# Recognition of a Cupin Barrel by an Antibody Fv

A loop tryptophan, its broad indole ring next in sequence to an aspartate, was the landmark of this site on a Cupin 2 conserved barrel domain protein from Pseudomonadota. Around it, loops and strands offered an antibody Fv a mixture of aromatic, charged and backbone groups. All structures and binding outcomes described here were predicted by a model, not measured.

Target sequence: MPSLQNLFRPLPDASAGECFDDLLSLPGCRVERIVSQGQASPPGFWYDQDWDEWVLLLAGSALLRLESEPQPVALTVGDHLLIRAGERHRVEATDPGGPTVWLAVHVPGATAGG

Starting Fv: VH: QVQLVQSGAEVKKPGSSVKVSCKASGGSIIDGAISWVRQAPGQGLEWMGWILPVLGTTNYAQKFQGRVIITADESSNTAYMELNSLKSEDTAVYYCAKSRGGGRGSIGKGLESGLQIWGQGTMVTVSS VL: DIVLTQTPLSLPVSLGDQASISCRSSQSLVDDFDYYLLHWYLQKPGQSPKLLIYKASRRASGVPDRFSGSGSGTDFTLKISRVEAEDLGVYFCSQVYGDQRVTFGAGTKLELK

Computed backbone of the complex, before any changes:
Amino acid sequence: MPSLQNLFRPLPDASAGECFDDLLSLPGCRVERIVSQGQASPPGFWYDQDWDEWVLLLAGSALLRLESEPQPVALTVGDHLLIRAGERHRVEATDPGGPTVWLAVHVPGATAGG
Amino acid sequence: QVQLVQSGAEVKKPGSSVKVSCKASGGSIIDGAISWVRQAPGQGLEWMGWILPVLGTTNYAQKFQGRVIITADESSNTAYMELNSLKSEDTAVYYCAKSRGGGRGSIGKGLESGLQIWGQGTMVTVSS
Amino acid sequence: DIVLTQTPLSLPVSLGDQASISCRSSQSLVDDFDYYLLHWYLQKPGQSPKLLIYKASRRASGVPDRFSGSGSGTDFTLKISRVEAEDLGVYFCSQVYGDQRVTFGAGTKLELK
Repeated sequence: MPSLQNLFRPLPDASAGECFDDLLSLPGCRVERIVSQGQASPPGFWYDQDWDEWVLLLAGSALLRLESEPQPVALTVGDHLLIRAGERHRVEATDPGGPTVWLAVHVPGATAGG
Repeated sequence: QVQLVQSGAEVKKPGSSVKVSCKASGGSIIDGAISWVRQAPGQGLEWMGWILPVLGTTNYAQKFQGRVIITADESSNTAYMELNSLKSEDTAVYYCAKSRGGGRGSIGKGLESGLQIWGQGTMVTVSS
Repeated sequence: DIVLTQTPLSLPVSLGDQASISCRSSQSLVDDFDYYLLHWYLQKPGQSPKLLIYKASRRASGVPDRFSGSGSGTDFTLKISRVEAEDLGVYFCSQVYGDQRVTFGAGTKLELK
């Protein structure tokens, strides 16, 4: 039998902080499950990475701020977006009533040929 | 435009301690790692450690483990490096340097893109 | 500990020369994304170090295109296609691989003949 795992069974308890689990680690690709329980980025904090990140919301809700965009991005289940290398971003809110479950796919920046 | 401004030069006796400050302006101290790097007169660069202020985690070079304490104060937007049990060999210019904010989770602390912004340096002289 | 060995330690040049500085690592510096975590800094006389090249080949913001970095595995090179007076100073390579403890090479002094 192949190794079968489920992203929702079990969910870790993220009440003390976000939980990060590696799901897949291959050359040039990392896949990570993130579980939040109401956490948001501290005031003034910005993520600033030089790789691309495709993020998908699997449960709950979130409000994601991209520095280049005038409005934050509200995410509900099934929403996904690509955060480009160098795009400063922060999590302004996650679901207040339950877990927020994210799938993040990390790959080298798409401008390698440029 | 993030800028790092360090505290002024210090003259210290052997056996004492020094605490150097590194204040950020134009950006937040918490959105990247702060490294401390020293340079003895006429010598190369020597990394001492870093702090990731958002998590409070530190990593110290083996040589300085037990003698160095790196901290950050979000409310004053300032990082600090304290070096204890000073010796004449600790005479150097001490730099703070900031990396990018890094990514979320276990991937990347921003250090992989180098030390982007450097303070002006603080001369610490240890003489008997 | 990862050791970085720079050669030469002193590089006398005339303005307009090409310059080439080598950095050899005691182990491979490849990360999860096949980037090489080798960086280059310039320290001009009386100044703080300044990042020139990160991840072996990427120029930092504001760095002229006469600077280029290359290399893979354990062998890395910084090239200056046409040396200008503002390029004089000491060049350091640096790494942050593995346990994220930073090390520096001993430096290469680029100076006029």

HC and LC mark the binder's heavy and light chains, each numbered sequentially, and residues without either label belong to the target. At the start, CDR-H3 reached the acidic Asp48 and Asp50 and the barrel strands, CDR-H1 and CDR-H2 met Phe45, and CDR-L1 lay against the landmark Trp51. Each trial was built on and compared with the incumbent, the best design so far.

## Trial 1

HC p.Gly101Lys with LC p.Phe33His was computed to be unfavorable. LC Phe33 had rested against Gly28, Arg30, Trp51, His106 and Pro108, while HC Gly101 only grazed Phe45, Trp46 and Asp48. The variant could not be placed reliably. A smaller, more polar ring may have suited the Trp51 patch poorly, but the lysine could equally have been responsible.

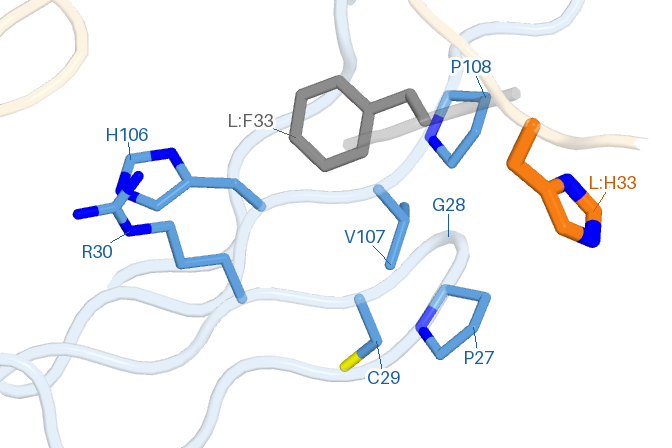
LC p.Phe33His is shown with the old side chain gray, the new one orange, and target residues, including Arg30, His106 and Pro108, blue. These views use one predicted model apiece and draw its polar contacts as dashes; the text follows the consensus of the predictions, so the two can differ.

## Trial 2

Together, HC p.Ser28Leu, p.Gly101Ala and p.Gly102Tyr were computed to be neutral and were not kept. HC Leu28 still touched Gly44, HC Ala101 met Tyr47, and HC Arg104 gained contact with Val91. HC Tyr102, however, lost the glycine's backbone hydrogen bond to Asp48 and only skimmed the surface. Gains and losses may have cancelled.

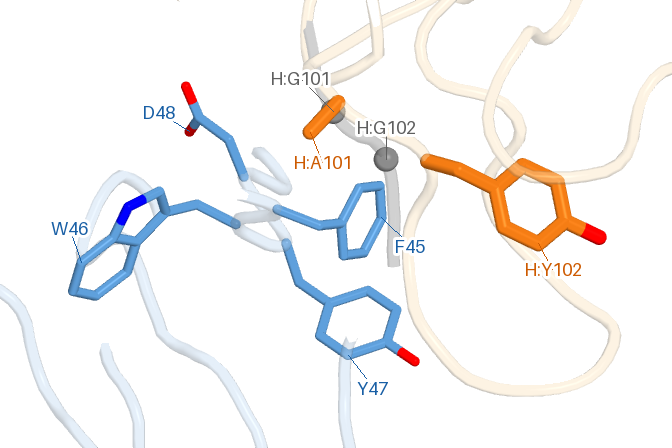
HC p.Gly101Ala and p.Gly102Tyr are shown beside Phe45, Trp46, Tyr47 and Asp48.

## Trial 3

The single replacement HC p.Arg104Phe was computed to be unfavorable. This CDR-H3 arginine had lain against Phe20, Ile34, Tyr47 and Trp102, forming a salt bridge with Glu18 and a hydrogen bond with Ser36. No dependable pose emerged for the variant. Phenylalanine can make neither polar interaction, which suggested that hydrophobic bulk alone was insufficient.

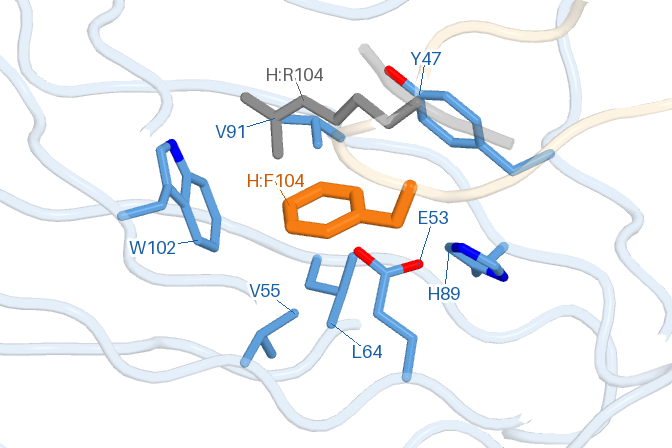
HC p.Arg104Phe is shown near Tyr47, Val91 and Trp102.

## Trial 4

Combining HC p.Val54Asn and p.Ile107Gln left the prediction about level, and the incumbent stood. HC Asn54 gave up the valine's packing on Pro42 and Phe45. HC Gln107 merely brushed Asp22 and Arg30, whereas isoleucine had engaged Arg30, Trp51 and His106. HC Asp31 also lost its salt bridge to Arg88. New contacts, including HC Leu55 against Phe20 and LC Asp31 paired with Arg30, possibly compensated.

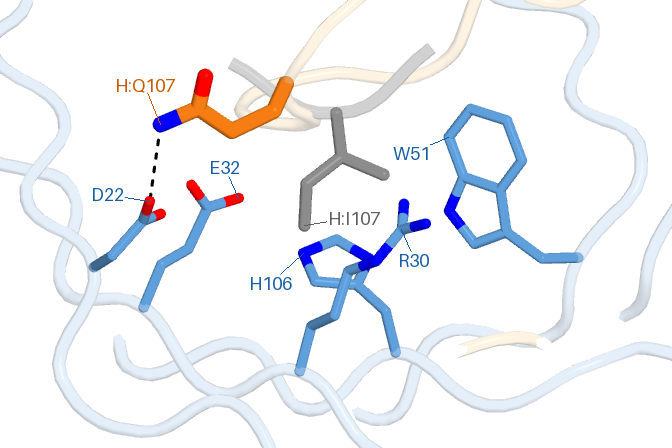
HC p.Ile107Gln is shown with Asp22, Arg30, Trp51 and His106.

## Trial 5

LC p.Phe33Val, made alone, was computed to be strongly unfavorable. The model found no convincing arrangement for the complex. Valine is hydrophobic but short and branched, so it probably could not span the surface that the phenyl ring had covered between Gly28, Trp51 and Pro108.

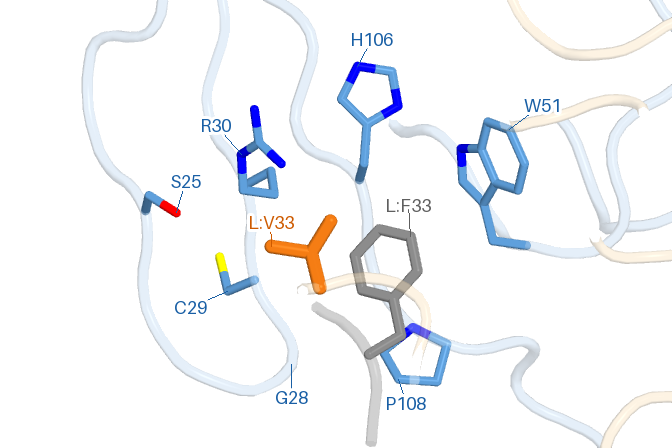
LC p.Phe33Val, laid onto the earlier design's pose, is shown with Gly28, Trp51, His106 and Pro108.

## Trial 6

For HC p.Arg100Leu, HC p.Ile107Val and LC p.Asp32Tyr, the joint computed effect was neutral, and none was retained. HC Leu100 lost the salt bridge to Asp48, while HC Val107 preserved the isoleucine's contacts. LC Tyr32 packed against and hydrogen-bonded to Arg30, replacing a salt bridge there and a backbone bond to Gly28. Added packing elsewhere, on Phe20, Val91 and Trp51, may have offset the lost charge pairs.

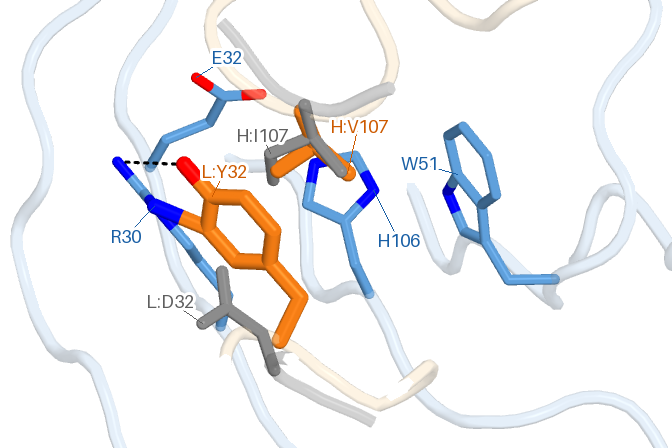
LC p.Asp32Tyr and HC p.Ile107Val are shown with Arg30, Glu32, Trp51 and His106.

## Trial 7

HC p.Asp31Glu, LC p.Tyr35Arg and LC p.Tyr54His made little computed difference and were set aside. HC Glu31 kept the salt bridge to Arg88 but not the packing on Phe45 and Trp46. LC Arg35 exchanged the tyrosine's contacts with Pro108 and Gly109 for a salt bridge to Asp50, apparently a tolerable trade. In the framework, LC His54 lost only a glancing contact with Asp50.

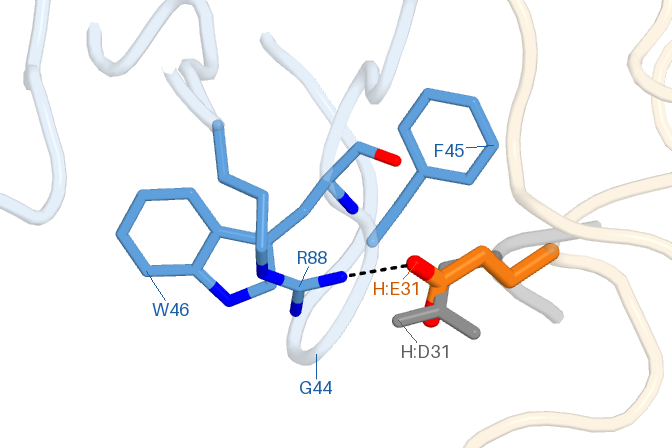
HC p.Asp31Glu is shown with Phe45, Trp46 and Arg88.

## Trial 8

The adjacent replacements HC p.Arg100Tyr and p.Gly101Arg were computed to be unfavorable. Tyrosine removed the charge that had paired with Asp48, and arginine put a long side chain where there had been none. The pose was uncertain, so lost pairing and crowding both remained possible explanations.

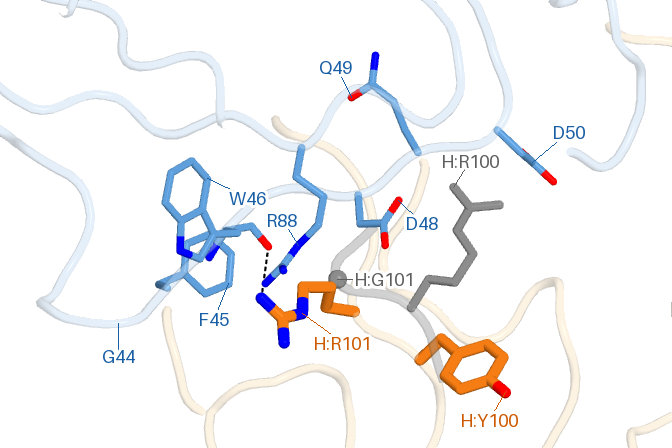
HC p.Arg100Tyr and p.Gly101Arg are shown near Trp46, Asp48, Asp50 and Arg88.

## Trial 9

With HC p.Ile30Gly and p.Ser106Met, the computed outcome was strongly unfavorable. Glycine removed the CDR-H1 side chain that had covered Gly44 and Phe45, and methionine lacked the hydroxyl that had bonded to Glu32. No trustworthy pose remained, and the two effects could not be separated.

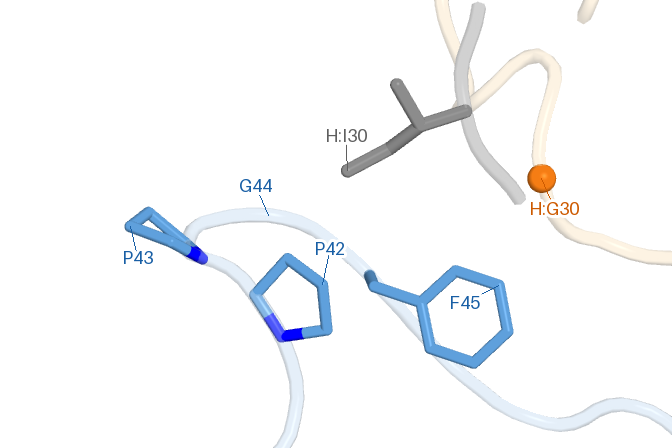
HC p.Ile30Gly is shown beside Pro42, Pro43, Gly44 and Phe45.

## Trial 10

HC p.Gly101Leu, HC p.Ile107Val and LC p.Asp32Ala were computed to be unfavorable, leaving the starting design as incumbent. The variant's position was unresolved. Because the valine had been tolerated in Trial 6, suspicion fell on a poor fit of HC Leu101 or on the loss of the LC Asp32 side chain, since alanine, unlike tyrosine, offers Arg30 no polar partner.

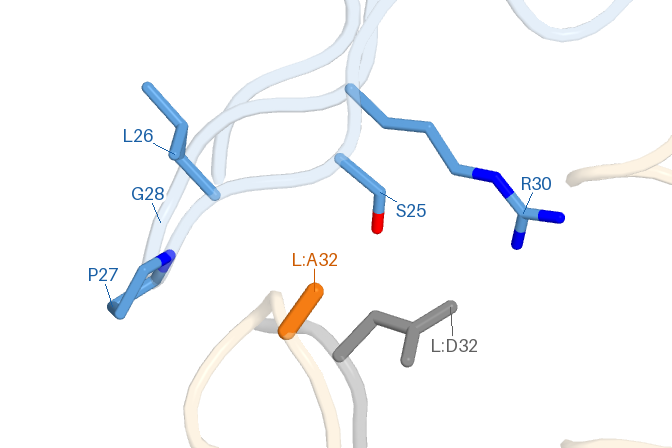
LC p.Asp32Ala is shown with Ser25, Gly28 and Arg30.

## Trial 11

HC p.Arg100Lys with LC p.Phe33Leu was computed to be favorable, and the variant became the incumbent. Lysine maintained the packing and salt bridge at Asp48. Leucine kept Trp51 and His106 and added Cys29, but relinquished Gly28, Arg30 and Pro108, while HC Ile107 came away from Trp51 and His106. These contacts did not readily explain the gain.

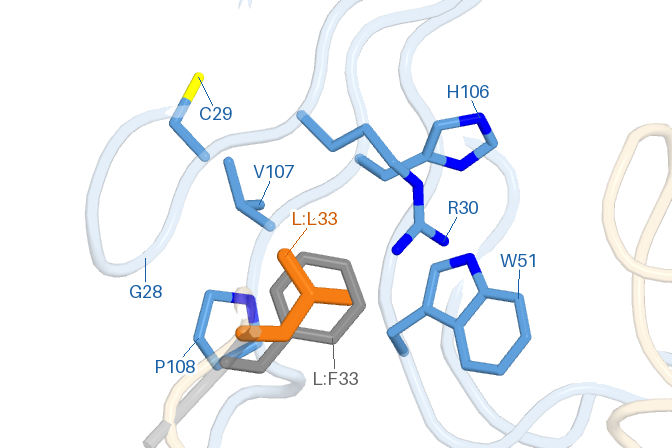
LC p.Phe33Leu is shown with Cys29, Trp51, His106 and Pro108.

## Trial 12

As a group, HC p.Val54Leu, p.Gly101Asn and p.Gly103Ser were computed to be favorable, and all were carried forward. HC Leu54 stayed on Pro42 and Phe45. Where the glycines had hardly engaged the target, HC Asn101 now lay against Phe45 and hydrogen-bonded to the backbones of Trp46 and Asp48, and HC Ser103 met Gln49 and Trp51. HC Asp31 gained a bond to the Trp46 backbone and HC Lys109 reached Trp51, although HC Ile30 left Gly44. Compact polar residues plausibly complemented this loop's exposed backbone, but no replacement was tested alone.

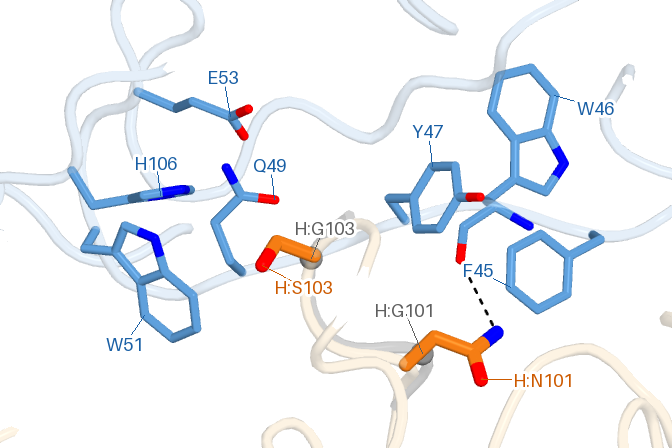
HC p.Gly101Asn and p.Gly103Ser are shown with Phe45, Trp46, Gln49 and Trp51.

## Trial 13

The reversion LC p.Leu33Phe was computed to be favorable and gave a new incumbent. Leucine had by then been touching Gly28, Trp51 and Pro108. Phenylalanine retained these and added Cys29, His106 and Val107, so the broad ring seemed to fill the patch better. In hindsight, this suggested that HC Lys100 had driven the gain in Trial 11, although the surrounding design had since changed.

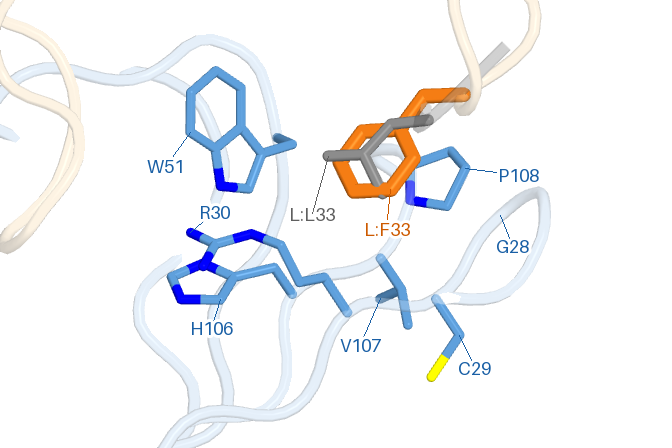
LC p.Leu33Phe is shown with Cys29, Trp51, His106, Val107 and Pro108.

## Trial 14

The combination of HC p.Ile30Gly, HC p.Arg104Tyr and LC p.Tyr35Gly was computed to be strongly unfavorable. The glycines removed side chains that had covered Pro42 and Phae45 on the HC side and engaged Pro108 and the Asp50 and Gly109 backbones on the LC side. HC Tyr104 had no charge to offer Glu18. The complex could not be modelled with confidence, and any of these losses may have contributed.

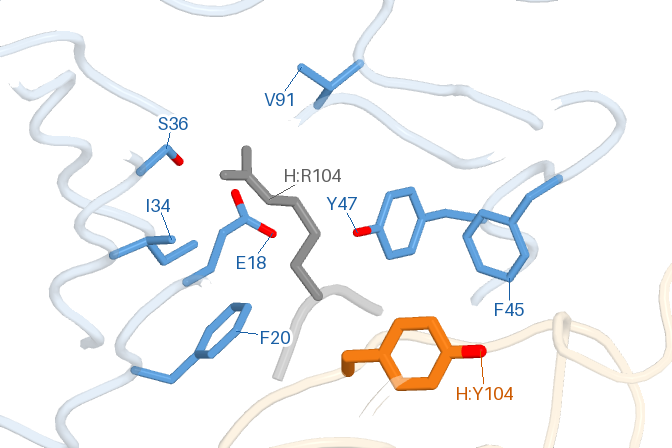
HC p.Arg104Tyr is shown with Glu18, Phe20, Ile34, Ser36 and Tyr47.

## Trial 15

Pairing HC p.Lys100Arg with LC p.Phe33Lys was computed to be strongly unfavorable. HC Arg100 still paired with Asp48 but lacked the lysine's salt bridge to Asp50 and its bond to the Asp48 backbone. LC Lys33 preserved much of the ring's packing, yet brought a positive charge close to Arg30. Nearby, LC Asp32 and LC Tyr35 lost bonds to the Gly28 and Asp50 backbones, although LC Arg58 picked up Asp50. Repulsion was a likely contributor, but its share was not isolated.

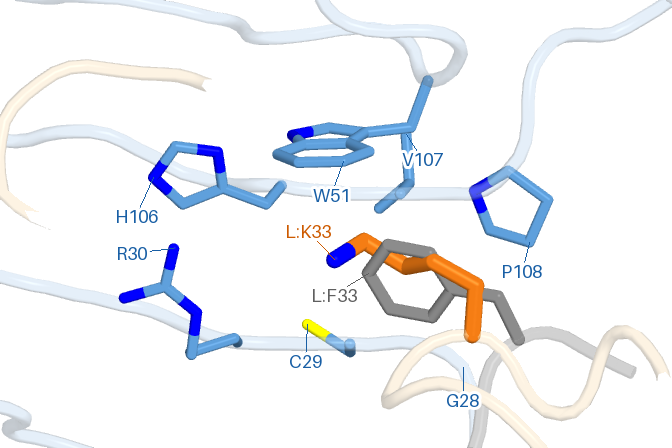
LC p.Phe33Lys is shown with Arg30, Trp51, His106 and Pro108.

## The resulting design

The best design was that of Trial 13, computed to be far more favorable than the start and modelled with a confident interface. It carried HC p.Val54Leu, p.Arg100Lys, p.Gly101Asn and p.Gly103Ser with the original LC.

Final Fv: VH: QVQLVQSGAEVKKPGSSVKVSCKASGGSIIDGAISWVRQAPGQGLEWMGWILPLLGTTNYAQKFQGRVIITADESSNTAYMELNSLKSEDTAVYYCAKSKNGSRGSIGKGLESGLQIWGQGTMVTVSS VL: DIVLTQTPLSLPVSLGDQASISCRSSQSLVDDFDYYLLHWYLQKPGQSPKLLIYKASRRASGVPDRFSGSGSGTDFTLKISRVEAEDLGVYFCSQVYGDQRVTFGAGTKLELK

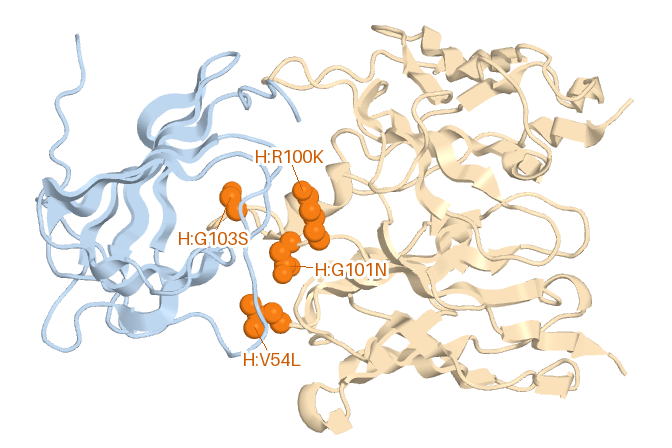
The whole final complex is shown with the target pale blue, the binder pale orange, and side chains that differ from the start as orange spheres.

## What the target asked of a binder

The clearest predicted preferences, each supported by single replacements, were phenylalanine at LC 33, covering the Trp51 patch, and arginine at HC 104, combining packing on the barrel with polar bonds to Glu18 and Ser36.

Evidence elsewhere came from combined replacements. Along the loop from Phe45 to Trp51, the predictions favored lysine at HC 100 facing the aspartates, compact polar residues at HC 101 and 103, and a backbone bond from HC Gly102. The best design also kept aliphatic side chains at HC 30 and 54 over Pro42 and Phae45, and an acid at HC 31 facing Arg88. HC 107 appeared more tolerant.

The predictions argued against valine at LC 33 and uncharged aromatics at HC 104. Less directly, they disfavored histidine or lysine at LC 33, glycine at HC 30, and lysine, arginine or leucine at HC 101.